# A two-helix minibinder for a DpnII-like domain

An aspartate stands out on this protein, a negative charge right beside a helical stripe of isoleucine, leucine and valine. The protein, our target, is a type II restriction endonuclease DpnII-like domain-containing protein from Mycoplasmopsis felis. All the structures and binding effects we discuss come from computation, and none from experiment.

Here is the target: MLDLISNKIINNLVDYVLGVEVGLDSNSRKNRTGKSVETIIENHILESGYIENHTYFKQTTLRKVFTSVNLNNSFNKDILEKQFDFILLDKFNNIYCIECNFYQKNGSKLNEVARSYKHLYLESKSIDGFNFIWITDGIGWKGSKKILEDVFGTIPHLYNIKDLENGILKNLSPKVNKINNKSFSSIY

And here is our starting binder, 68 residues long: HLGEESEEEREERLRKEFVKGLMRLLLELKKLYDKYAKTPEERERFRQYMKRQGQEYLKAFEARAAAQ

The binder's first helix lies across the target's Ile10, Leu13, Val14 and Val17, while its second passes that aspartate, Asp15. Mutations are always in the binder, and we compare each design with the incumbent, the best so far.

## The hydrophobic stripe

We begin with histidine in place of Arg10, phenylalanine in place of Glu11 and glutamate in place of Leu26. Of these, only Leu26 has steady contacts, with the target's Leu13 and Val14. The design ranks far worse, and no reliable pose emerges. Burying a carboxylate against hydrocarbon is the likely cost.

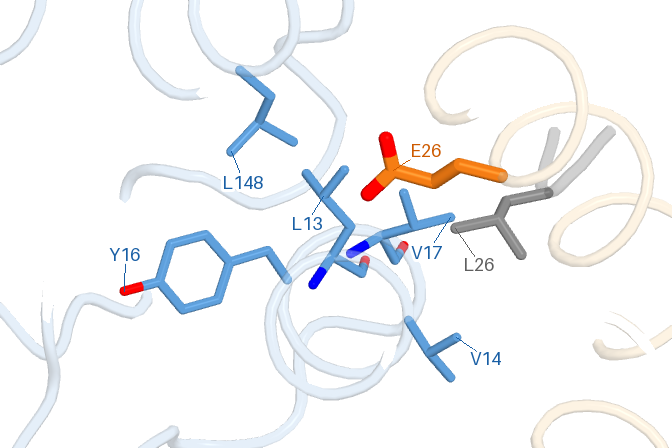
Glutamate in place of Leu26, overlaid on the incumbent's pose, with the old side chain gray, the new one orange and target residues including Leu13, Val14 and Val17 blue. Here and below, any dashes link polar atoms that lie close in one sampled model; the text counts only contacts that most of the models share.

Next we put valine in place of Phe18 and tyrosine in place of Leu22. Both originals rest on the target's Ile10, and Leu22 also on its Leu13. This design underperforms in silico, and its placement is uncertain. Valine may leave a gap, or tyrosine may crowd its neighbors.

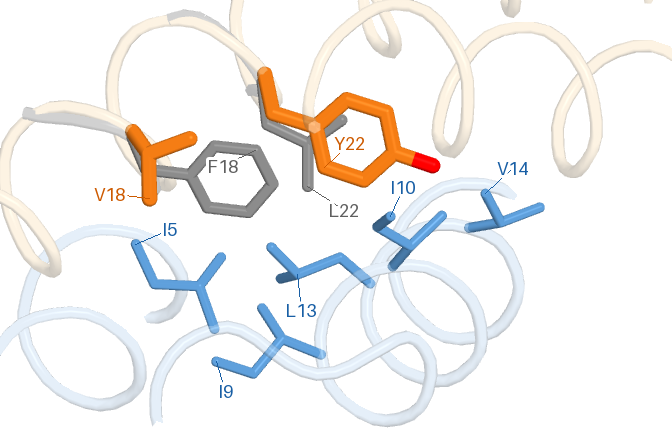
Valine in place of Phe18 and tyrosine in place of Leu22, overlaid near the target's Ile9, Ile10 and Leu13.

Now take glutamine in place of Glu12, glutamate in place of Leu14, glutamine in place of Leu26 and leucine in place of Ala65. Glu12 pairs with the target's Lys125, Leu14 touches its Met1, Leu26 sits on the stripe, and Ala65 has no steady partner. The mutations are expected to reduce affinity sharply, and the pose is unresolved. Position 26 may dislike even uncharged polar groups, though the other changes cloud that reading.

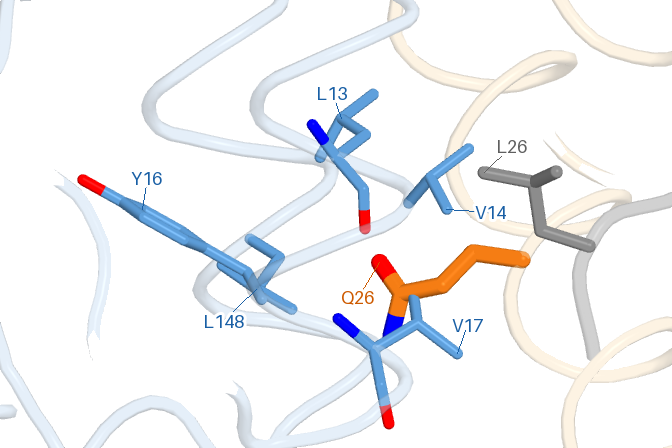
Glutamine in place of Leu26, overlaid near the target's Leu13, Val14 and Val17.

## Around the target's Val17 and Asp15

Consider serine in place of Glu12, the partner of the target's Lys125, with tyrosine in place of Leu27, which leans on the target's Lys145. The design ranks better and becomes the incumbent. Ser12 makes no steady contact, while Tyr27 reaches the target's Val17 as well as Lys145. The broad ring plausibly covers more nonpolar surface, although we cannot separate the two mutations.

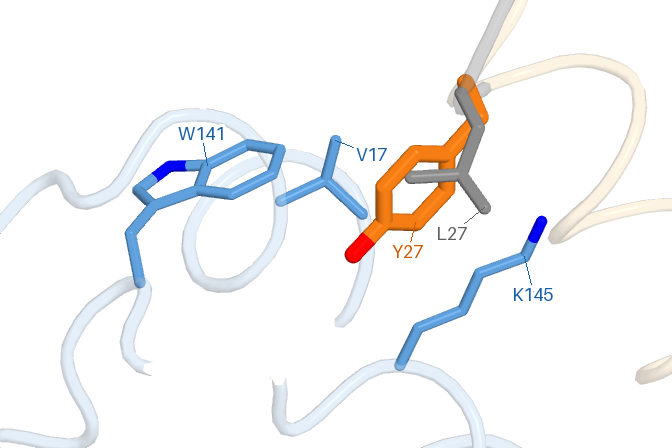
Tyrosine in place of Leu27, beside the target's Val17, Trp141 and Lys145.

Onto that we add threonine in place of Ser6, isoleucine in place of Leu26 and histidine in place of Arg47. Ser6 lies in a loop without steady contacts. Leu26 now touches the target's Leu13, Val14 and Val17, and Arg47 forms a salt bridge with its Asp15 and lies against its Leu18. Together they are predicted to stabilize the complex, so all three stay.

Thr6 remains free and Ile26 keeps the same partners. His47 hydrogen-bonds to the target's Asp15 and touches both Leu18 and Val20 there. A compact polar ring may suit this boundary between charge and hydrocarbon, even though the binder's Lys51 now lies close to a like charge, the target's Lys162.

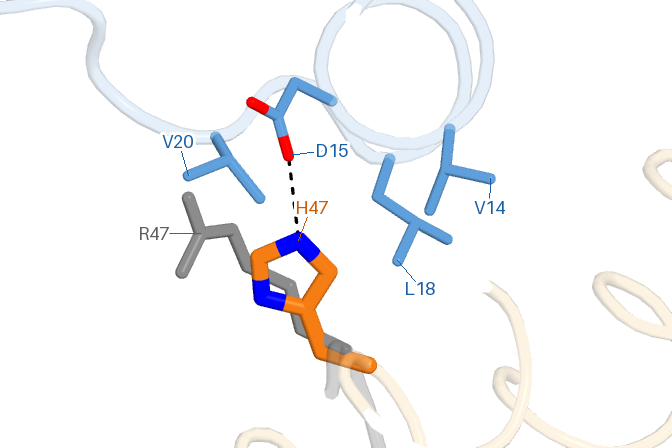
Histidine in place of Arg47, beside the target's Asp15, Leu18 and Val20.

What happens with glutamate in place of Ser12 and leucine in place of Tyr27? We restore two starting residues, replacing a free serine and the ring on the target's Val17 and Lys145. The design underperforms badly in silico and has no dependable pose. The earlier pair evidently still matters, probably through the ring.

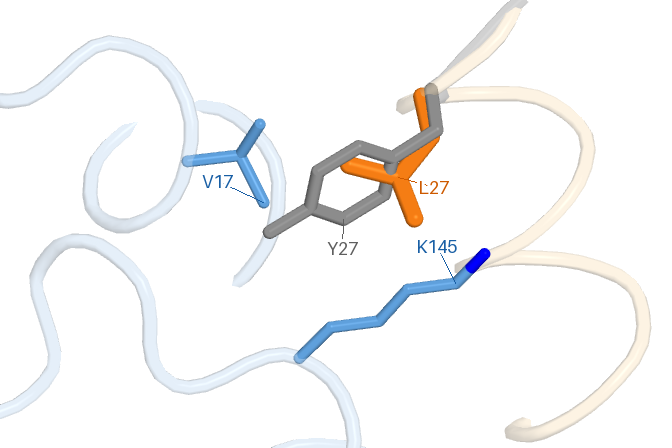
Leucine in place of Tyr27, overlaid near the target's Val17 and Lys145.

## Along both binder helices

Here we have isoleucine in place of Arg15, valine in place of Phe18, glutamate in place of Tyr27 and methionine in place of Leu58. Arg15 hydrogen-bonds to the target's backbone at Phe152 and Ile155. Phe18 and Leu58 cover the target's Ser6 and Ile10, and Tyr27 its Val17 and Lys145. A large destabilization of the complex is predicted, with no trustworthy pose. Isoleucine's side chain cannot donate hydrogen bonds, which is one of several possible causes.

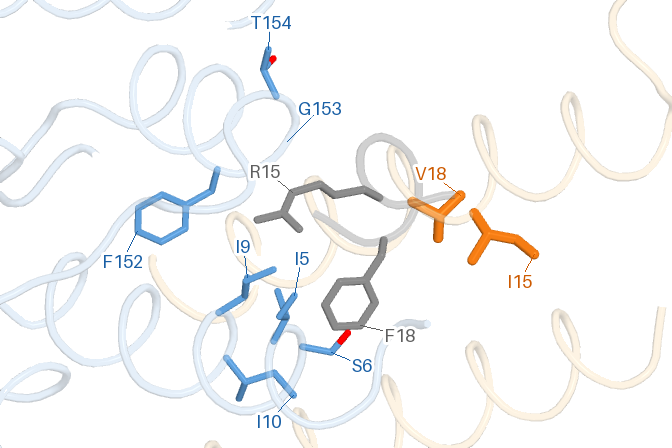
Isoleucine in place of Arg15 and valine in place of Phe18, overlaid near the target's Ile10, Phe152 and Gly153.

We turn to arginine in place of Tyr27, leucine in place of Gly54 and tyrosine in place of Leu58. Tyr27 and Leu58 have the partners just described, and Gly54 only grazes the target's Ile10. This ranks far worse. The modelled binder moves: Arg27 pairs with the target's Glu47 and Glu165, Leu54 brushes its Val22, and Tyr58 meets its Leu24 and Ser28. Added bulk near the target's Ile10 may prevent the original fit.

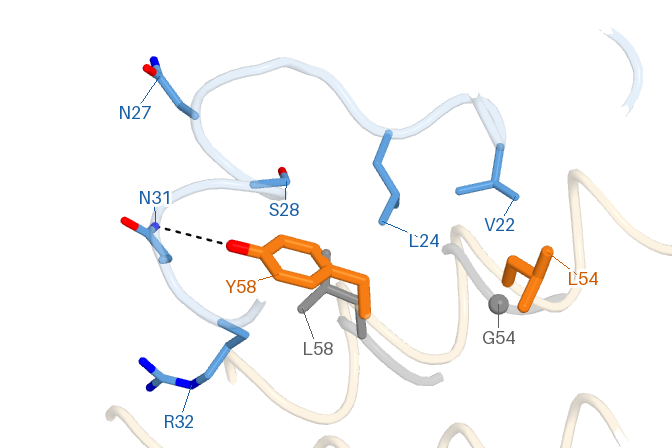
Leucine in place of Gly54 and tyrosine in place of Leu58, with the old binder laid onto the variant's pose near the target's Val22, Leu24 and Ser28.

Then come tryptophan in place of Leu22, tyrosine in place of Ile26 and glutamate in place of Lys51. Leu22 and Ile26 sit on the stripe, while Lys51 touches the target's Asn11 and Val14 and pairs with its Asp15. Predicted affinity falls steeply, and the binder cannot be placed reliably. The rings may be too large, and Asp15 could repel the glutamate.

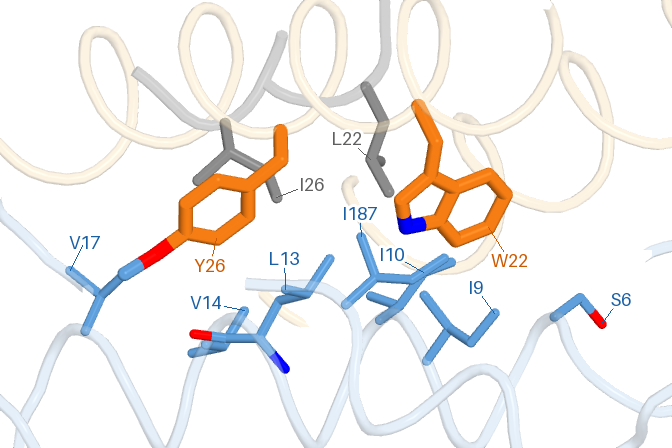
Tryptophan in place of Leu22 and tyrosine in place of Ile26, by the target's Ile10, Leu13, Val14 and Val17.

Another design has methionine in place of Glu8, methionine in place of Val19, lysine in place of Tyr27 and aspartate in place of Glu62. The glutamates only skim the target, Glu8 at Lys125 and Glu62 at Leu2 and Asp3. Val19 fits against the target's Glu149, Phe152 and Gly153, and Tyr27 against its Val17 and Lys145. It ranks far below the incumbent, without a settled pose. Methionine may overfill position 19, and Lys27 would face another positive charge.

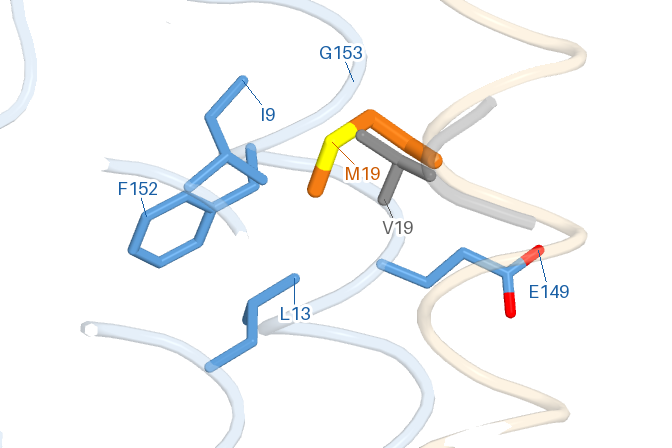
Methionine in place of Val19, overlaid near the target's Glu149, Phe152 and Gly153.

Now try leucine in place of Phe18, isoleucine in place of Leu22, arginine in place of Tyr33 and arginine in place of Lys51. The first two touch the target's Ile10, Tyr33 covers its Leu18, and Lys51 pairs with its Asp15. In silico this underperforms by a wide margin, leaving the pose undetermined. Losing two aromatic rings may loosen the packing.

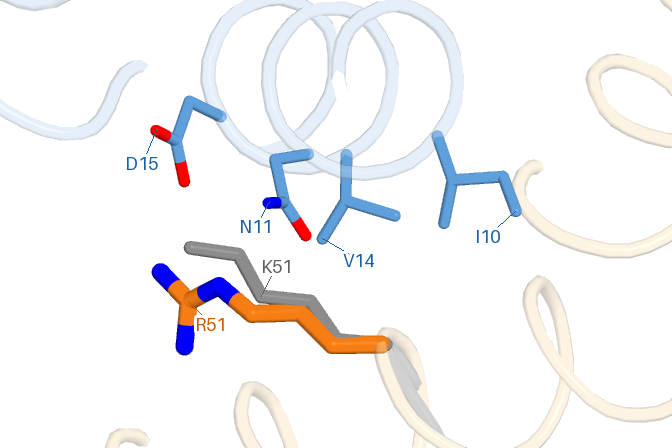
Arginine in place of Lys51, overlaid near the target's Asn11, Val14 and Asp15.

## The stripe and its rim

We next combine leucine in place of Ile26, glutamate in place of Tyr27, arginine in place of His47 and methionine in place of Gln53. Ile26 and Tyr27 share the target's Val17, His47 touches its Asp15, Leu18 and Val20, and Gln53 has no steady partner. The design is expected to reduce affinity.

Leu26 keeps the same contacts and Met53 gains none. Glu27 retains the target's Lys145 but loses Val17, while Arg47 regains the salt bridge but loses the target's Val20. Nonpolar coverage seems to count for more here than charge pairing.

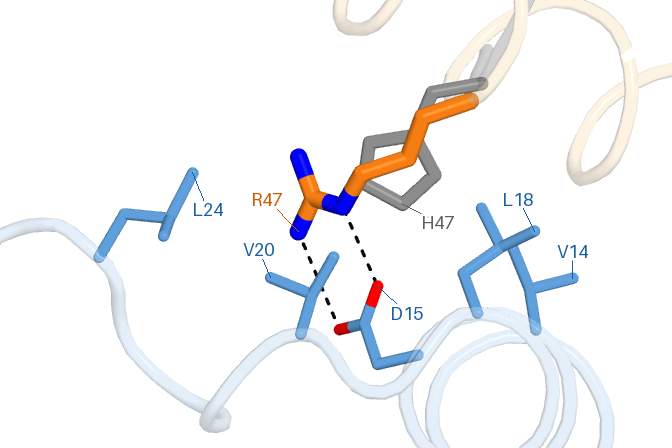
Arginine in place of His47, beside the target's Asp15, Leu18 and Val20.

Suppose we put isoleucine in place of Leu22, which touches the target's Ile10, and isoleucine in place of Lys30, which lies against its Val17. The pair is predicted to destabilize the complex greatly, and no clear pose results. The old contacts do not explain so large an effect, though branching near the backbone may fit poorly.

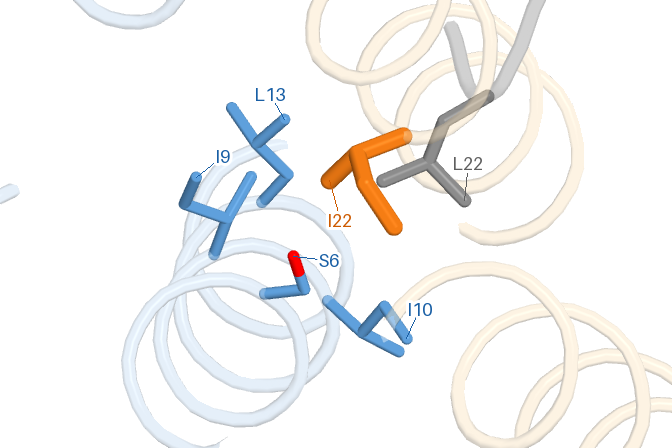
Isoleucine in place of Leu22, overlaid near the target's Ile9, Ile10 and Leu13.

Take histidine in place of Arg15, asparagine in place of Val19 and tyrosine in place of Met50. Arg15 and Val19 meet the target around Phe152 and Gly153, and Met50 rests on its Val14 and Leu18. The result ranks much worse, with no credible placement. Histidine may fall short of the backbone, and the other mutations bring polar groups into close packing.

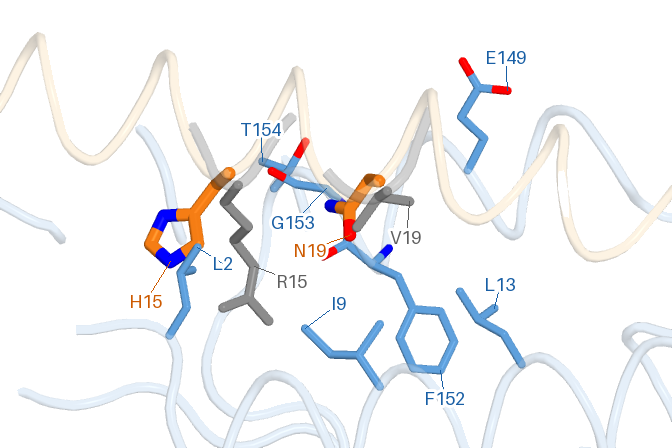
Histidine in place of Arg15 and asparagine in place of Val19, overlaid near the target's Glu149, Phe152 and Gly153.

Now we have lysine in place of Leu32, lysine in place of Arg43, tyrosine in place of Lys51 and alanine in place of Glu62. The first two lack steady contacts, and Glu62 grazes the target's Leu2 and Asp3. Lys51 pairs with the target's Asp15 but lies near its Lys162. This design outperforms the incumbent in silico and replaces it.

Tyr51 lies against the target's Asn11, Val14 and Asp15 and hydrogen-bonds to Asp15 and Lys162, and the binder's Phe18 now reaches the target's Ile9. The other new residues have no steady contacts. Trading repulsion for a hydrogen bond is an attractive explanation, but tyrosine is never tested alone.

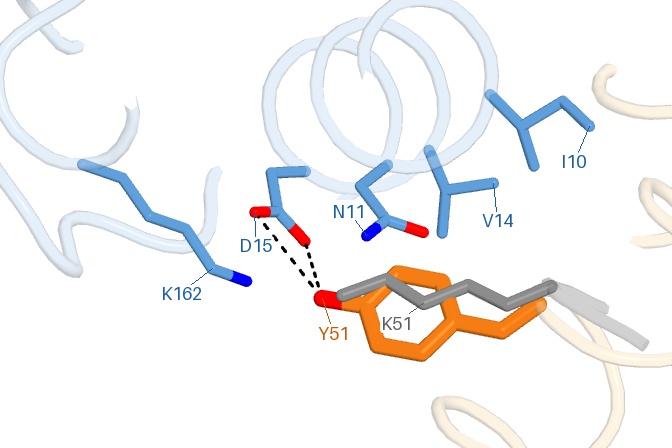
Tyrosine in place of Lys51, beside the target's Asn11, Val14, Asp15 and Lys162.

## What the target wants

That design is our overall best, ranking far better than the start, with a confidently predicted interface. It carries Thr6, Ser12, Ile26, Tyr27, Lys32, Lys43, His47, Tyr51 and Ala62.

Its sequence is: HLGEETEEERESRLRKEFVKGLMRLIYELKKKYDKYAKTPEEKERFHQYMYRQGQEYLKAFAARAAAQ

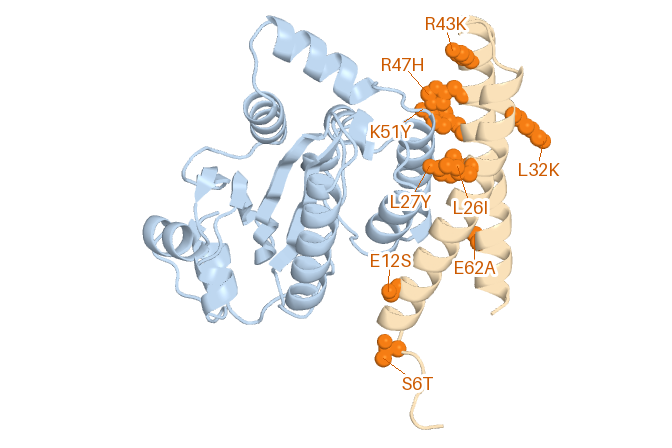
The final complex, with the target pale blue, the binder pale orange and side chains that differ from the start as orange spheres.

The predictions favor a hydrophobic binder face over the target's stripe: Phe18, Leu22, Met23, Met50 and Leu58, with isoleucine or leucine at 26. They favor keeping the binder's small Val19 by the target's Gly153, its long Arg15 for backbone hydrogen bonds, and its Lys30 and Tyr33 over the target's Val17 and Leu18.

At the rim they favor rings with polar groups: the binder's Tyr27 across the target's Val17 and Lys145, and its His47 and Tyr51 around the target's Asp15. They disfavor polar or aromatic residues at binder position 26, smaller ones at 18, reshaping at 22, bulk at 54 and charge at 27. Because every design combines mutations, these preferences remain inferences.